Designing a minibinder for the bacterial ribonuclease VapC

A proline stands out at this site on the bacterial ribonuclease VapC, its rigid ring set in a loop beside several short stretches of helix. The binder facing it is a helical protein of 94 residues. Every structure and outcome here comes from a predictive model, and binding was never measured.

Target sequence: MRLYLDSSALVKLVSNEAQSPALRSYLESYPSDTHFTSALTRTELIRAAKRHGSVGAVARARRVLTRLDLVALTTRLLDIAAVLPPAELRSLDAIHLAAAQTAPDLRALITYDARMAYAASQAGIVVGQPV

Starting binder: MSLEEIERLFREVRRFARRFARRFGVDDPADAEIRRQLRVMAERFATFLLFSGDLRDAVRKARIQFGSLLRSPNGRLYRRFQREQTRFFRRLLS

Predicted starting complex, target first:
């Protein structure tokens, strides 16, 4: 099966945050699952590491990204994202939601953002938020 | 396919799910979770179809995604829904 991680989840793999051990444990409990995200997340994660990261944060972000399959931001994906409910969903969050729905064997969407979690739940997606 | 056509497709699949729910007698407040699942199945099928453009691929992906639901206590209803949904899309695309 597959696990979708958005930017809020991936930051916890680059940096040590309060939830980072729980997230790593969760991922280890599904060792046969592949991990994926949108191509947008590459930009988000590298820029975050540059702004706020310690020495080596960009290198860690690159290593994290090598373990992920990236969903391309095609015109088709962006058009689907534009129409996904709820209407209040921010454009970047809608892109994540559309990217997660490309997988037929999606186990969970992992996020620490409440708006993303609500939108995923409304779409019938299992939400992971290991704490 | 234009944004307007994609929006129309999602409206049509939601309408299909509501009509199916009425026809099979799951349209009262006690059946809200069943209706929610039918809507989710319809919207996800449309999404798979839009990504690949291939009806057989969308059918295969939907069977994978909803496998546990299709084997649940209401699984006969959900399997019937998938068959009728496939026929609906086949007519729509022809």
């Amino acid at each position: 099966m597959r696990l979708y991680l958005d930017s809020s989840a991936l930051v916890k793999l680059v940096s040590n945050e309060a939830q980072s051990p729980a997230l790593r444990s969760y991922l280890e409990s599904y060792p046969s699952d592949t991990h994926f995200t949108s191509a947008l997340t590459r930009t988000e994660l590298i820029r975050a590491a540059k702004r706020h990261g310690s020495v080596g944060a960009v290198a860690r972000a690159r290593r994290v990204l090598t373990r992920l399959d990236l969903v391309a931001l095609t015109t088709r994906l962006l058009d689907i994202a534009a129409v996904l409910p709820p209407a209040e969903l921010r454009s970047l969050d809608a892109i994540h939601l559309a990217a997660a729905q490309t997988a037929p064997d999606l186990r969970a969407l992992i996020t620490y953002d409440a708006r993303m979690a609500y939108a995923a739940s409304q779409a019938g997606i299992v939400v992971g938020q290991p704490v | 396919m234009s944004l307007e056509e994609i929006e129309r497709l999602f409206r049509e699949v939601r309408r299909f799910a509501r009509r199916f729910a009425r026809r099979f007698g799951v349209d009262d407040p006690a059946d809200a979770e069943i209706r929610r699942q039918l809507r989710v199945m319809a919207e996800r099928f449309a999404t798979f179809l839009l990504f690949s453009g291939d009806l057989r691929d969308a059918v295969r992906k939907a069977r994978i995604q909803f496998g546990s639901l299709l084997r649940s206590p209401n699984g006969r209803l959900y399997r019937r829904f998938q068959r009728e949904q496939t026929r609906f899309f086949r007519r729509l695309l022809s």

At the start, the binder's first helix lies against target Asp79 and Val83. Its second runs past target Arg76, Ile80, Gln101 and the stretch from Gln122 to Gly124, and its third meets the proline, Pro104. Edits are always to the binder, and each variant is built from and compared with the running best, initially the starting design.

Q: What does asparagine in place of Val40 do?

A: The variant ranks worse. Val40, in the second helix, rests against target Ala123 and Gly124, whereas asparagine keeps only Ala123. Binder Arg44 also loses its hydrogen bond to the Ala123 backbone. A polar amide probably suits this small, nonpolar patch poorly.

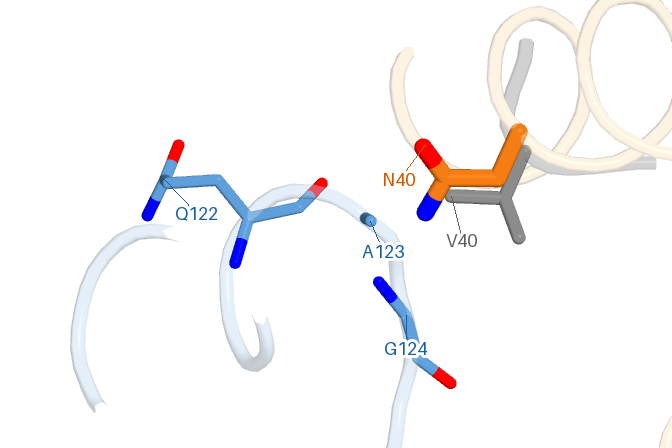
Asparagine in place of Val40 near target Gln122, Ala123 and Gly124, with the old side chain gray, the new one orange and the target's residues blue. Each close-up shows one of several predicted models, with close polar atoms joined by dashes; a bond that most other predictions lack is treated as absent in the text.

Q: How does the binder fare with arginine in place of Glu7 and histidine in place of Arg39?

A: Predicted affinity falls. Position 7, in the first helix, touches target Val83 with either charge. In the second helix, the shorter histidine gives up Arg39's hydrogen bond to the target Gln122 backbone, and binder Arg44 lets go of Ala123. Those losses may explain the result, though neither edit can be blamed individually.

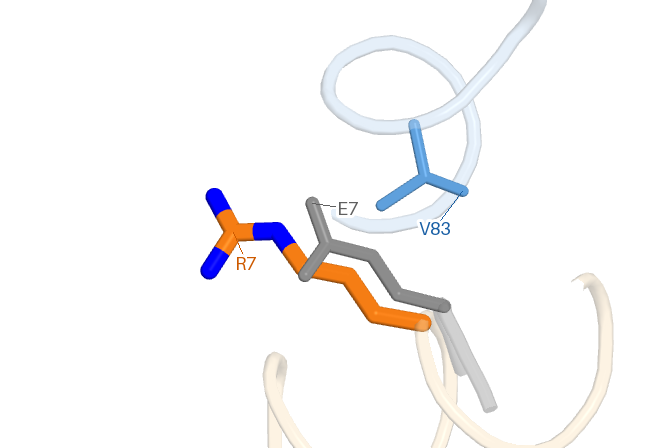
Arginine in place of Glu7, beside target Val83.

Q: What about serine in place of Leu3?

A: The ranking is essentially unchanged. Leu3, early in the first helix, lies against target Asp79, while the small serine only grazes Asp79, Ala82 and Val83. Either the leucine contributes little, or new contacts elsewhere compensate, such as binder Ile6 meeting target Ile80. Leucine stays.

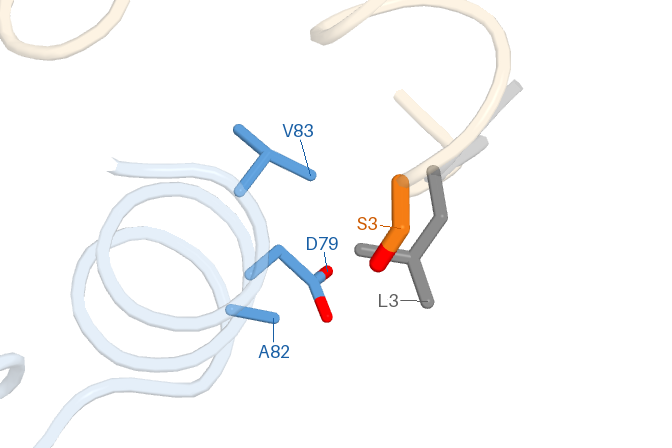
Serine in place of Leu3, with target Asp79, Ala82 and Val83.

Q: What happens with lysine in place of Arg44?

A: Predicted binding is weaker. From the second helix, arginine lies along target Gln101 and hydrogen-bonds to the Ala123 backbone. Lysine touches and bonds to Gln101 but misses Ala123. Since the charge is preserved, the reach of arginine's broad guanidinium group seems to matter.

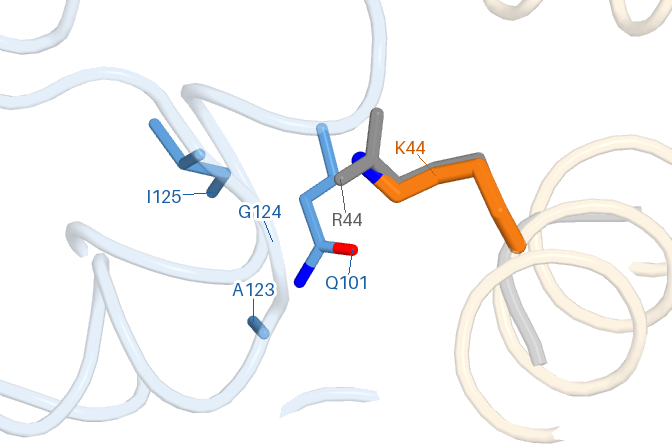
Lysine in place of Arg44, among target Gln101, Ala123, Gly124 and Ile125.

Q: What comes of methionine in place of Leu3 together with tyrosine in place of Phe51?

A: Predicted affinity holds about level. Methionine trades target Asp79 for Ala82 and Val83. Tyrosine, in the second helix, keeps the phenylalanine's contacts with target Leu77, Ile80 and Thr102 and adds a hydrogen bond to the Ala98 backbone. An extra bond need not bring a net gain, and neither edit is kept.

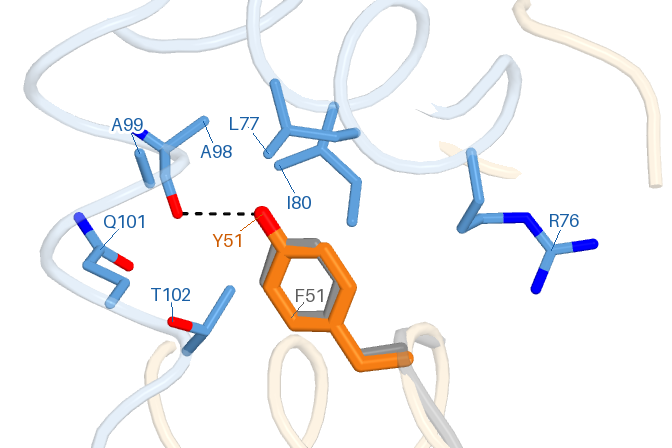
Tyrosine in place of Phe51, with nearby target residues including Leu77, Ile80, Ala98 and Thr102.

Q: What is the effect of phenylalanine in place of Arg39 and glycine in place of Gln65?

A: This variant is inferior by the score. Phenylalanine cannot make the bond to target Gln122 and finds no lasting partner. Gln65, in the third helix, sits against target Pro104 and shares a backbone hydrogen bond with it, but glycine hardly meets the proline. Glycine may also loosen the helix, and either edit could account for the decline.

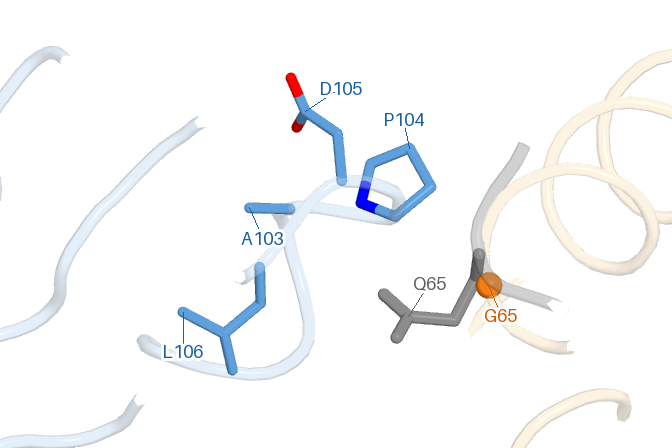
Glycine in place of Gln65, facing the target loop from Ala103 to Leu106.

Q: How does valine in place of Ile6 compare?

A: Predicted affinity decreases. Ile6, in the first helix, spans target Asp79 and Val83, while valine, one carbon smaller, reaches only Val83. Binder Phe10 gains a contact with target Leu84, but that apparently does not make up for the reduced coverage.

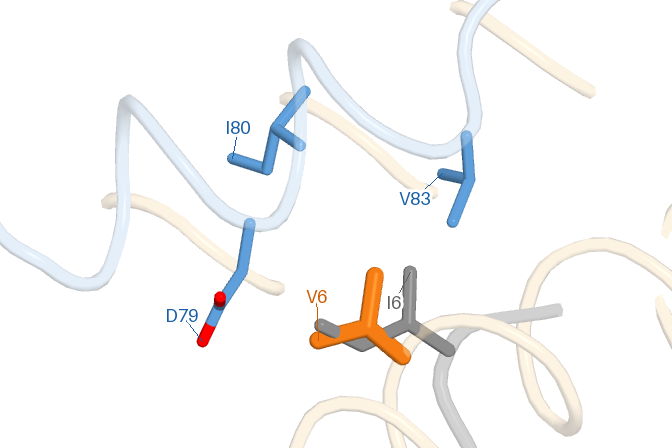
Valine in place of Ile6, near target Asp79, Ile80 and Val83.

Q: What follows from glutamine in place of Arg39 and valine in place of Phe51?

A: The pair ranks worse. Glutamine is polar, yet it too fails to hold target Gln122. Valine leaves target Leu77 and only brushes Ile80 and Thr102, while binder Thr47 settles against Ile80. Both edits remove contacts, so their costs cannot be separated.

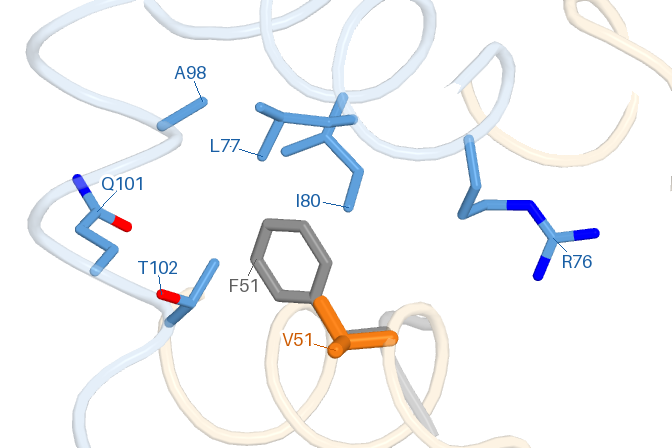
Valine in place of Phe51, with nearby target residues including Leu77, Ile80 and Thr102.

Q: What does isoleucine in place of Thr47 do?

A: Predicted affinity rises, and this variant becomes the running best. Thr47, in the second helix, makes only glancing contact with target Ile80 and Gln101, whereas isoleucine sits firmly against both. Binder Arg44 gains a hydrogen bond to Gln101, although Phe51 comes away from Ile80. The larger side chain probably fills space that threonine leaves open.

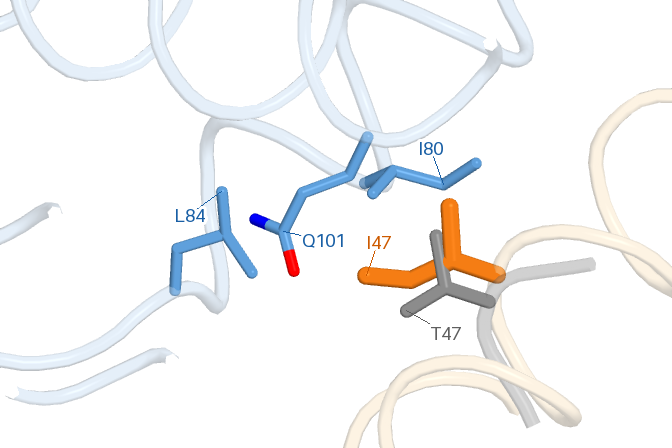
Isoleucine in place of Thr47, with target Ile80, Leu84 and Gln101.

Q: What happens with tyrosine in place of Met1 and glutamine in place of Phe48?

A: Predicted binding weakens. Position 1, at the binder's tip, only skims target Asp79 either way. In the running best, Phe48 of the second helix covers target Thr102, Ala103 and Pro104, and glutamine exchanges all this for a hydrogen bond to the Gln101 backbone. Binder Gln65 also loses a bond to the target Leu106 backbone. The missing ring is the likelier cause, though it is not tested alone.

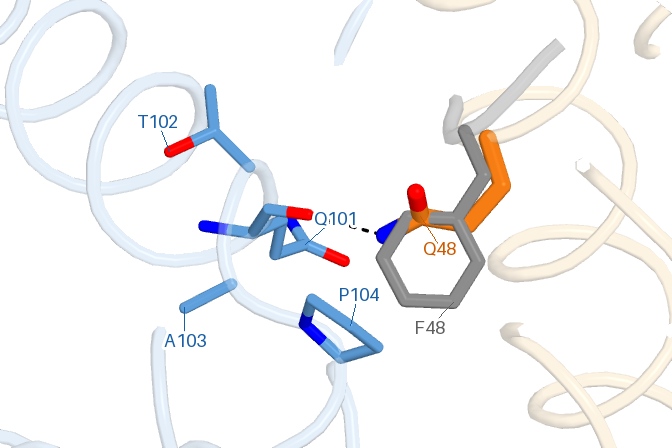
Glutamine in place of Phe48, beside target Gln101, Thr102, Ala103 and Pro104.

Q: And isoleucine in place of Val40?

A: It ranks about the same, so valine stays. Both side chains touch target Ala123 and Gly124. Both are also nonpolar and branch at the beta carbon, next to the backbone, which may let them present a similar surface.

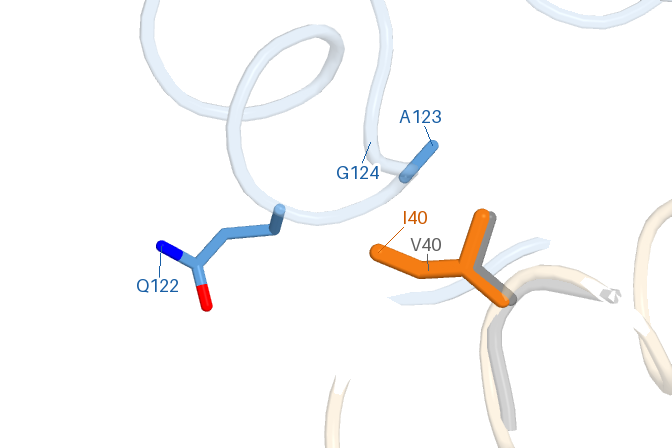
Isoleucine in place of Val40, with target Gln122, Ala123 and Gly124.

Q: How does the binder do with glutamine in place of Phe48 and phenylalanine in place of Lys61?

A: Predicted affinity falls. Glutamine retains only Pro104 of the ring's three target partners, and position 61, in the third helix, touches that proline before and after. Binder Arg39 and Arg44 lose their bonds to target Gln122 and Gln101 respectively, though Arg44 gains one to Gly124. A ring at 61 does not appear to substitute for one at 48.

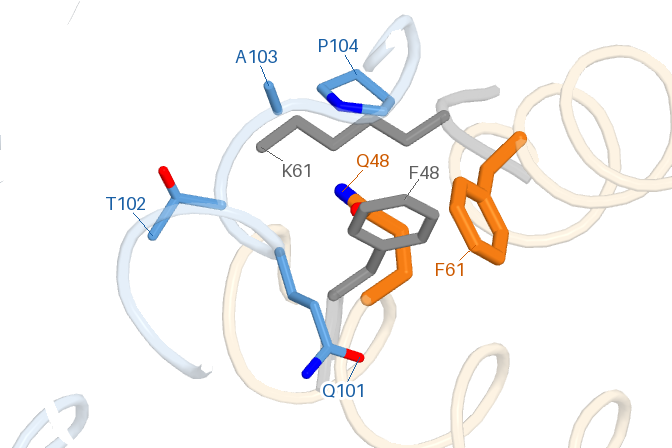
Glutamine in place of Phe48 and phenylalanine in place of Lys61, near target Gln101 through Pro104.

Q: What about methionine in place of Glu7 with leucine in place of Val40?

A: The variant ranks worse. Methionine has less contact with target Val83 than glutamate does. Leucine keeps target Ala123 but loses Gly124, and neighboring binder Arg39 releases Gln122. Leucine branches farther out than valine and may fit less well, but the other edit could also contribute.

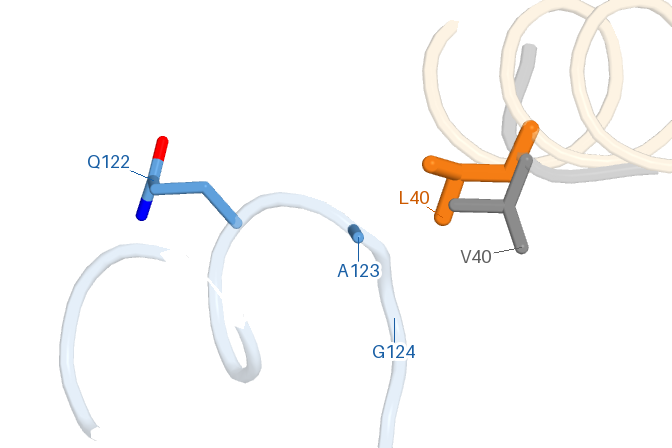
Leucine in place of Val40, with target Gln122, Ala123 and Gly124.

Q: What is the effect of lysine in place of Ile47?

A: Predicted affinity hardly moves, and isoleucine is retained. Lysine gives up target Ile80 but lies along Gln101 and hydrogen-bonds to it, while binder Phe51 returns to Ile80. The position seems to accept a charged residue whose long chain still supplies contact.

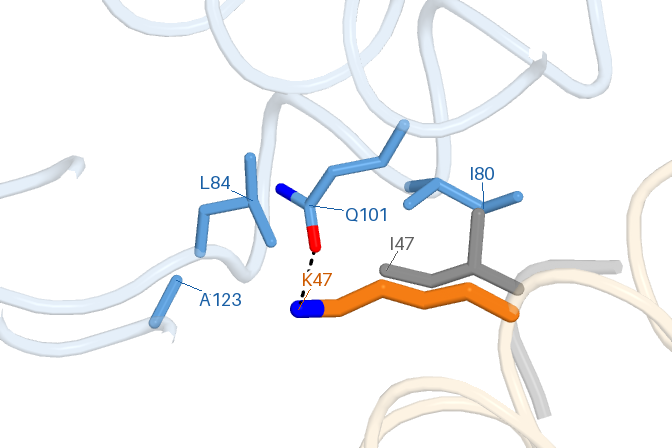
Lysine in place of Ile47, among target Ile80, Leu84, Gln101 and Ala123.

Q: How does methionine in place of Val40 compare?

A: Predicted binding is much weaker. Methionine touches target Ala123 and Gly124 just as valine does, so the contacts do not explain the drop. One possibility is that a long, unbranched chain sits poorly where compact, beta-branched ones fit.

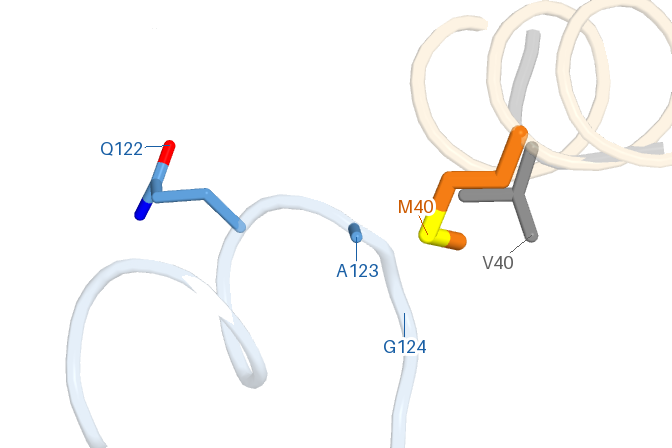
Methionine in place of Val40, with target Gln122, Ala123 and Gly124.

Q: What comes of valine in place of Arg44?

A: Predicted affinity decreases sharply. Arginine now hydrogen-bonds to both target Gln101 and the Ala123 backbone, while the short, nonpolar valine scarcely reaches either. Binder Arg39, Val40 and Phe48 each lose a contact too. Together with the lysine result, this suggests that arginine bridges two target segments and steadies its neighbors.

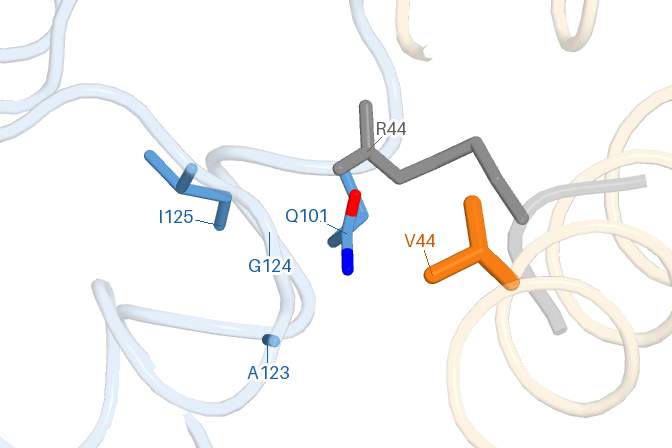
Valine in place of Arg44, among target Gln101, Ala123, Gly124 and Ile125.

Q: What happens with tyrosine in place of Phe48 and valine in place of Phe51?

A: The variant ranks better, and both edits enter the running best. Tyrosine preserves the ring's contacts with target Thr102, Ala103 and Pro104 and adds a hydrogen bond to the Ala103 backbone. Valine trades Phe51's firm contact with Thr102 for light ones with target Arg76, Ile80 and Thr102, and binder Gln65 comes to rest against target Leu106. The new bond is a plausible source of the gain, but neither edit is isolated.

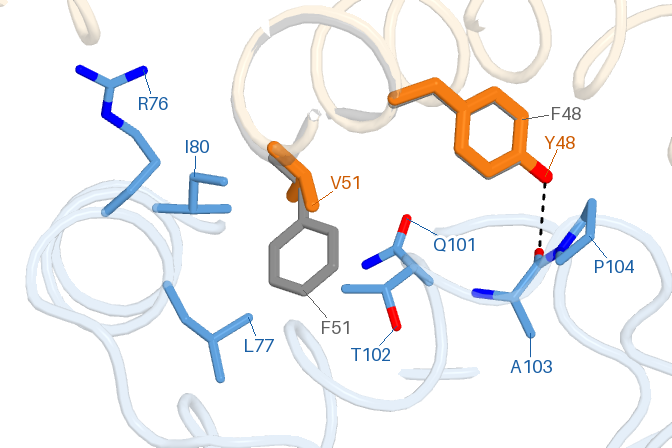
Tyrosine in place of Phe48 and valine in place of Phe51, with target residues including Arg76, Ile80, Thr102, Ala103 and Pro104.

That variant is the best overall, carrying Ile47, Tyr48 and Val51. It ranks far better than the starting design, and its interface is predicted with confidence.

Final binder: MSLEEIERLFREVRRFARRFARRFGVDDPADAEIRRQLRVMAERFAIYLLVSGDLRDAVRKARIQFGSLLRSPNGRLYRRFQREQTRFFRRLLS

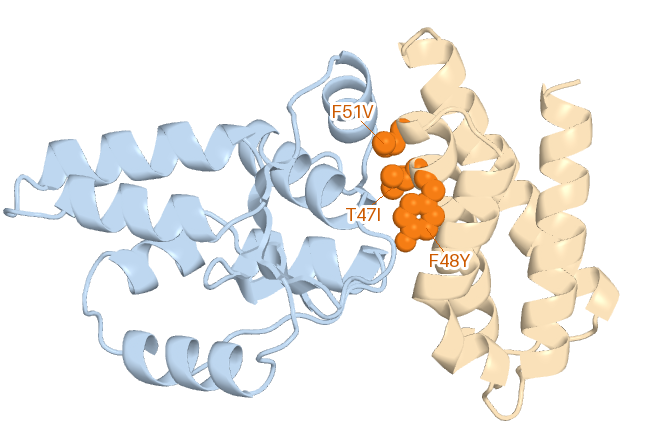
The final complex, with the target pale blue, the binder pale orange and the side chains that differ from the start as orange spheres.

For this target, the predictions favor an interface carried by the binder's second helix. They prefer arginine at 44 to link target Gln101 and Ala123, and valine or isoleucine at 40 against Ala123 and Gly124. Position 47 does best with a side chain long enough to lie against Gln101, either isoleucine or lysine. They also favor an aromatic ring at 48 beside Pro104 and arginine at 39 for the Gln122 backbone, although both are judged only from paired edits.

On the flanks, the modelled interface favors keeping Ile6 by target Asp79 and, less certainly, Gln65 against the proline loop. Position 3 looks tolerant, and 51 need not be aromatic when Ile47 and Tyr48 are present. The predictions argue against shortening Ile6, placing asparagine at 40 or removing the ring at 48, and most strongly against methionine at 40 and valine at 44.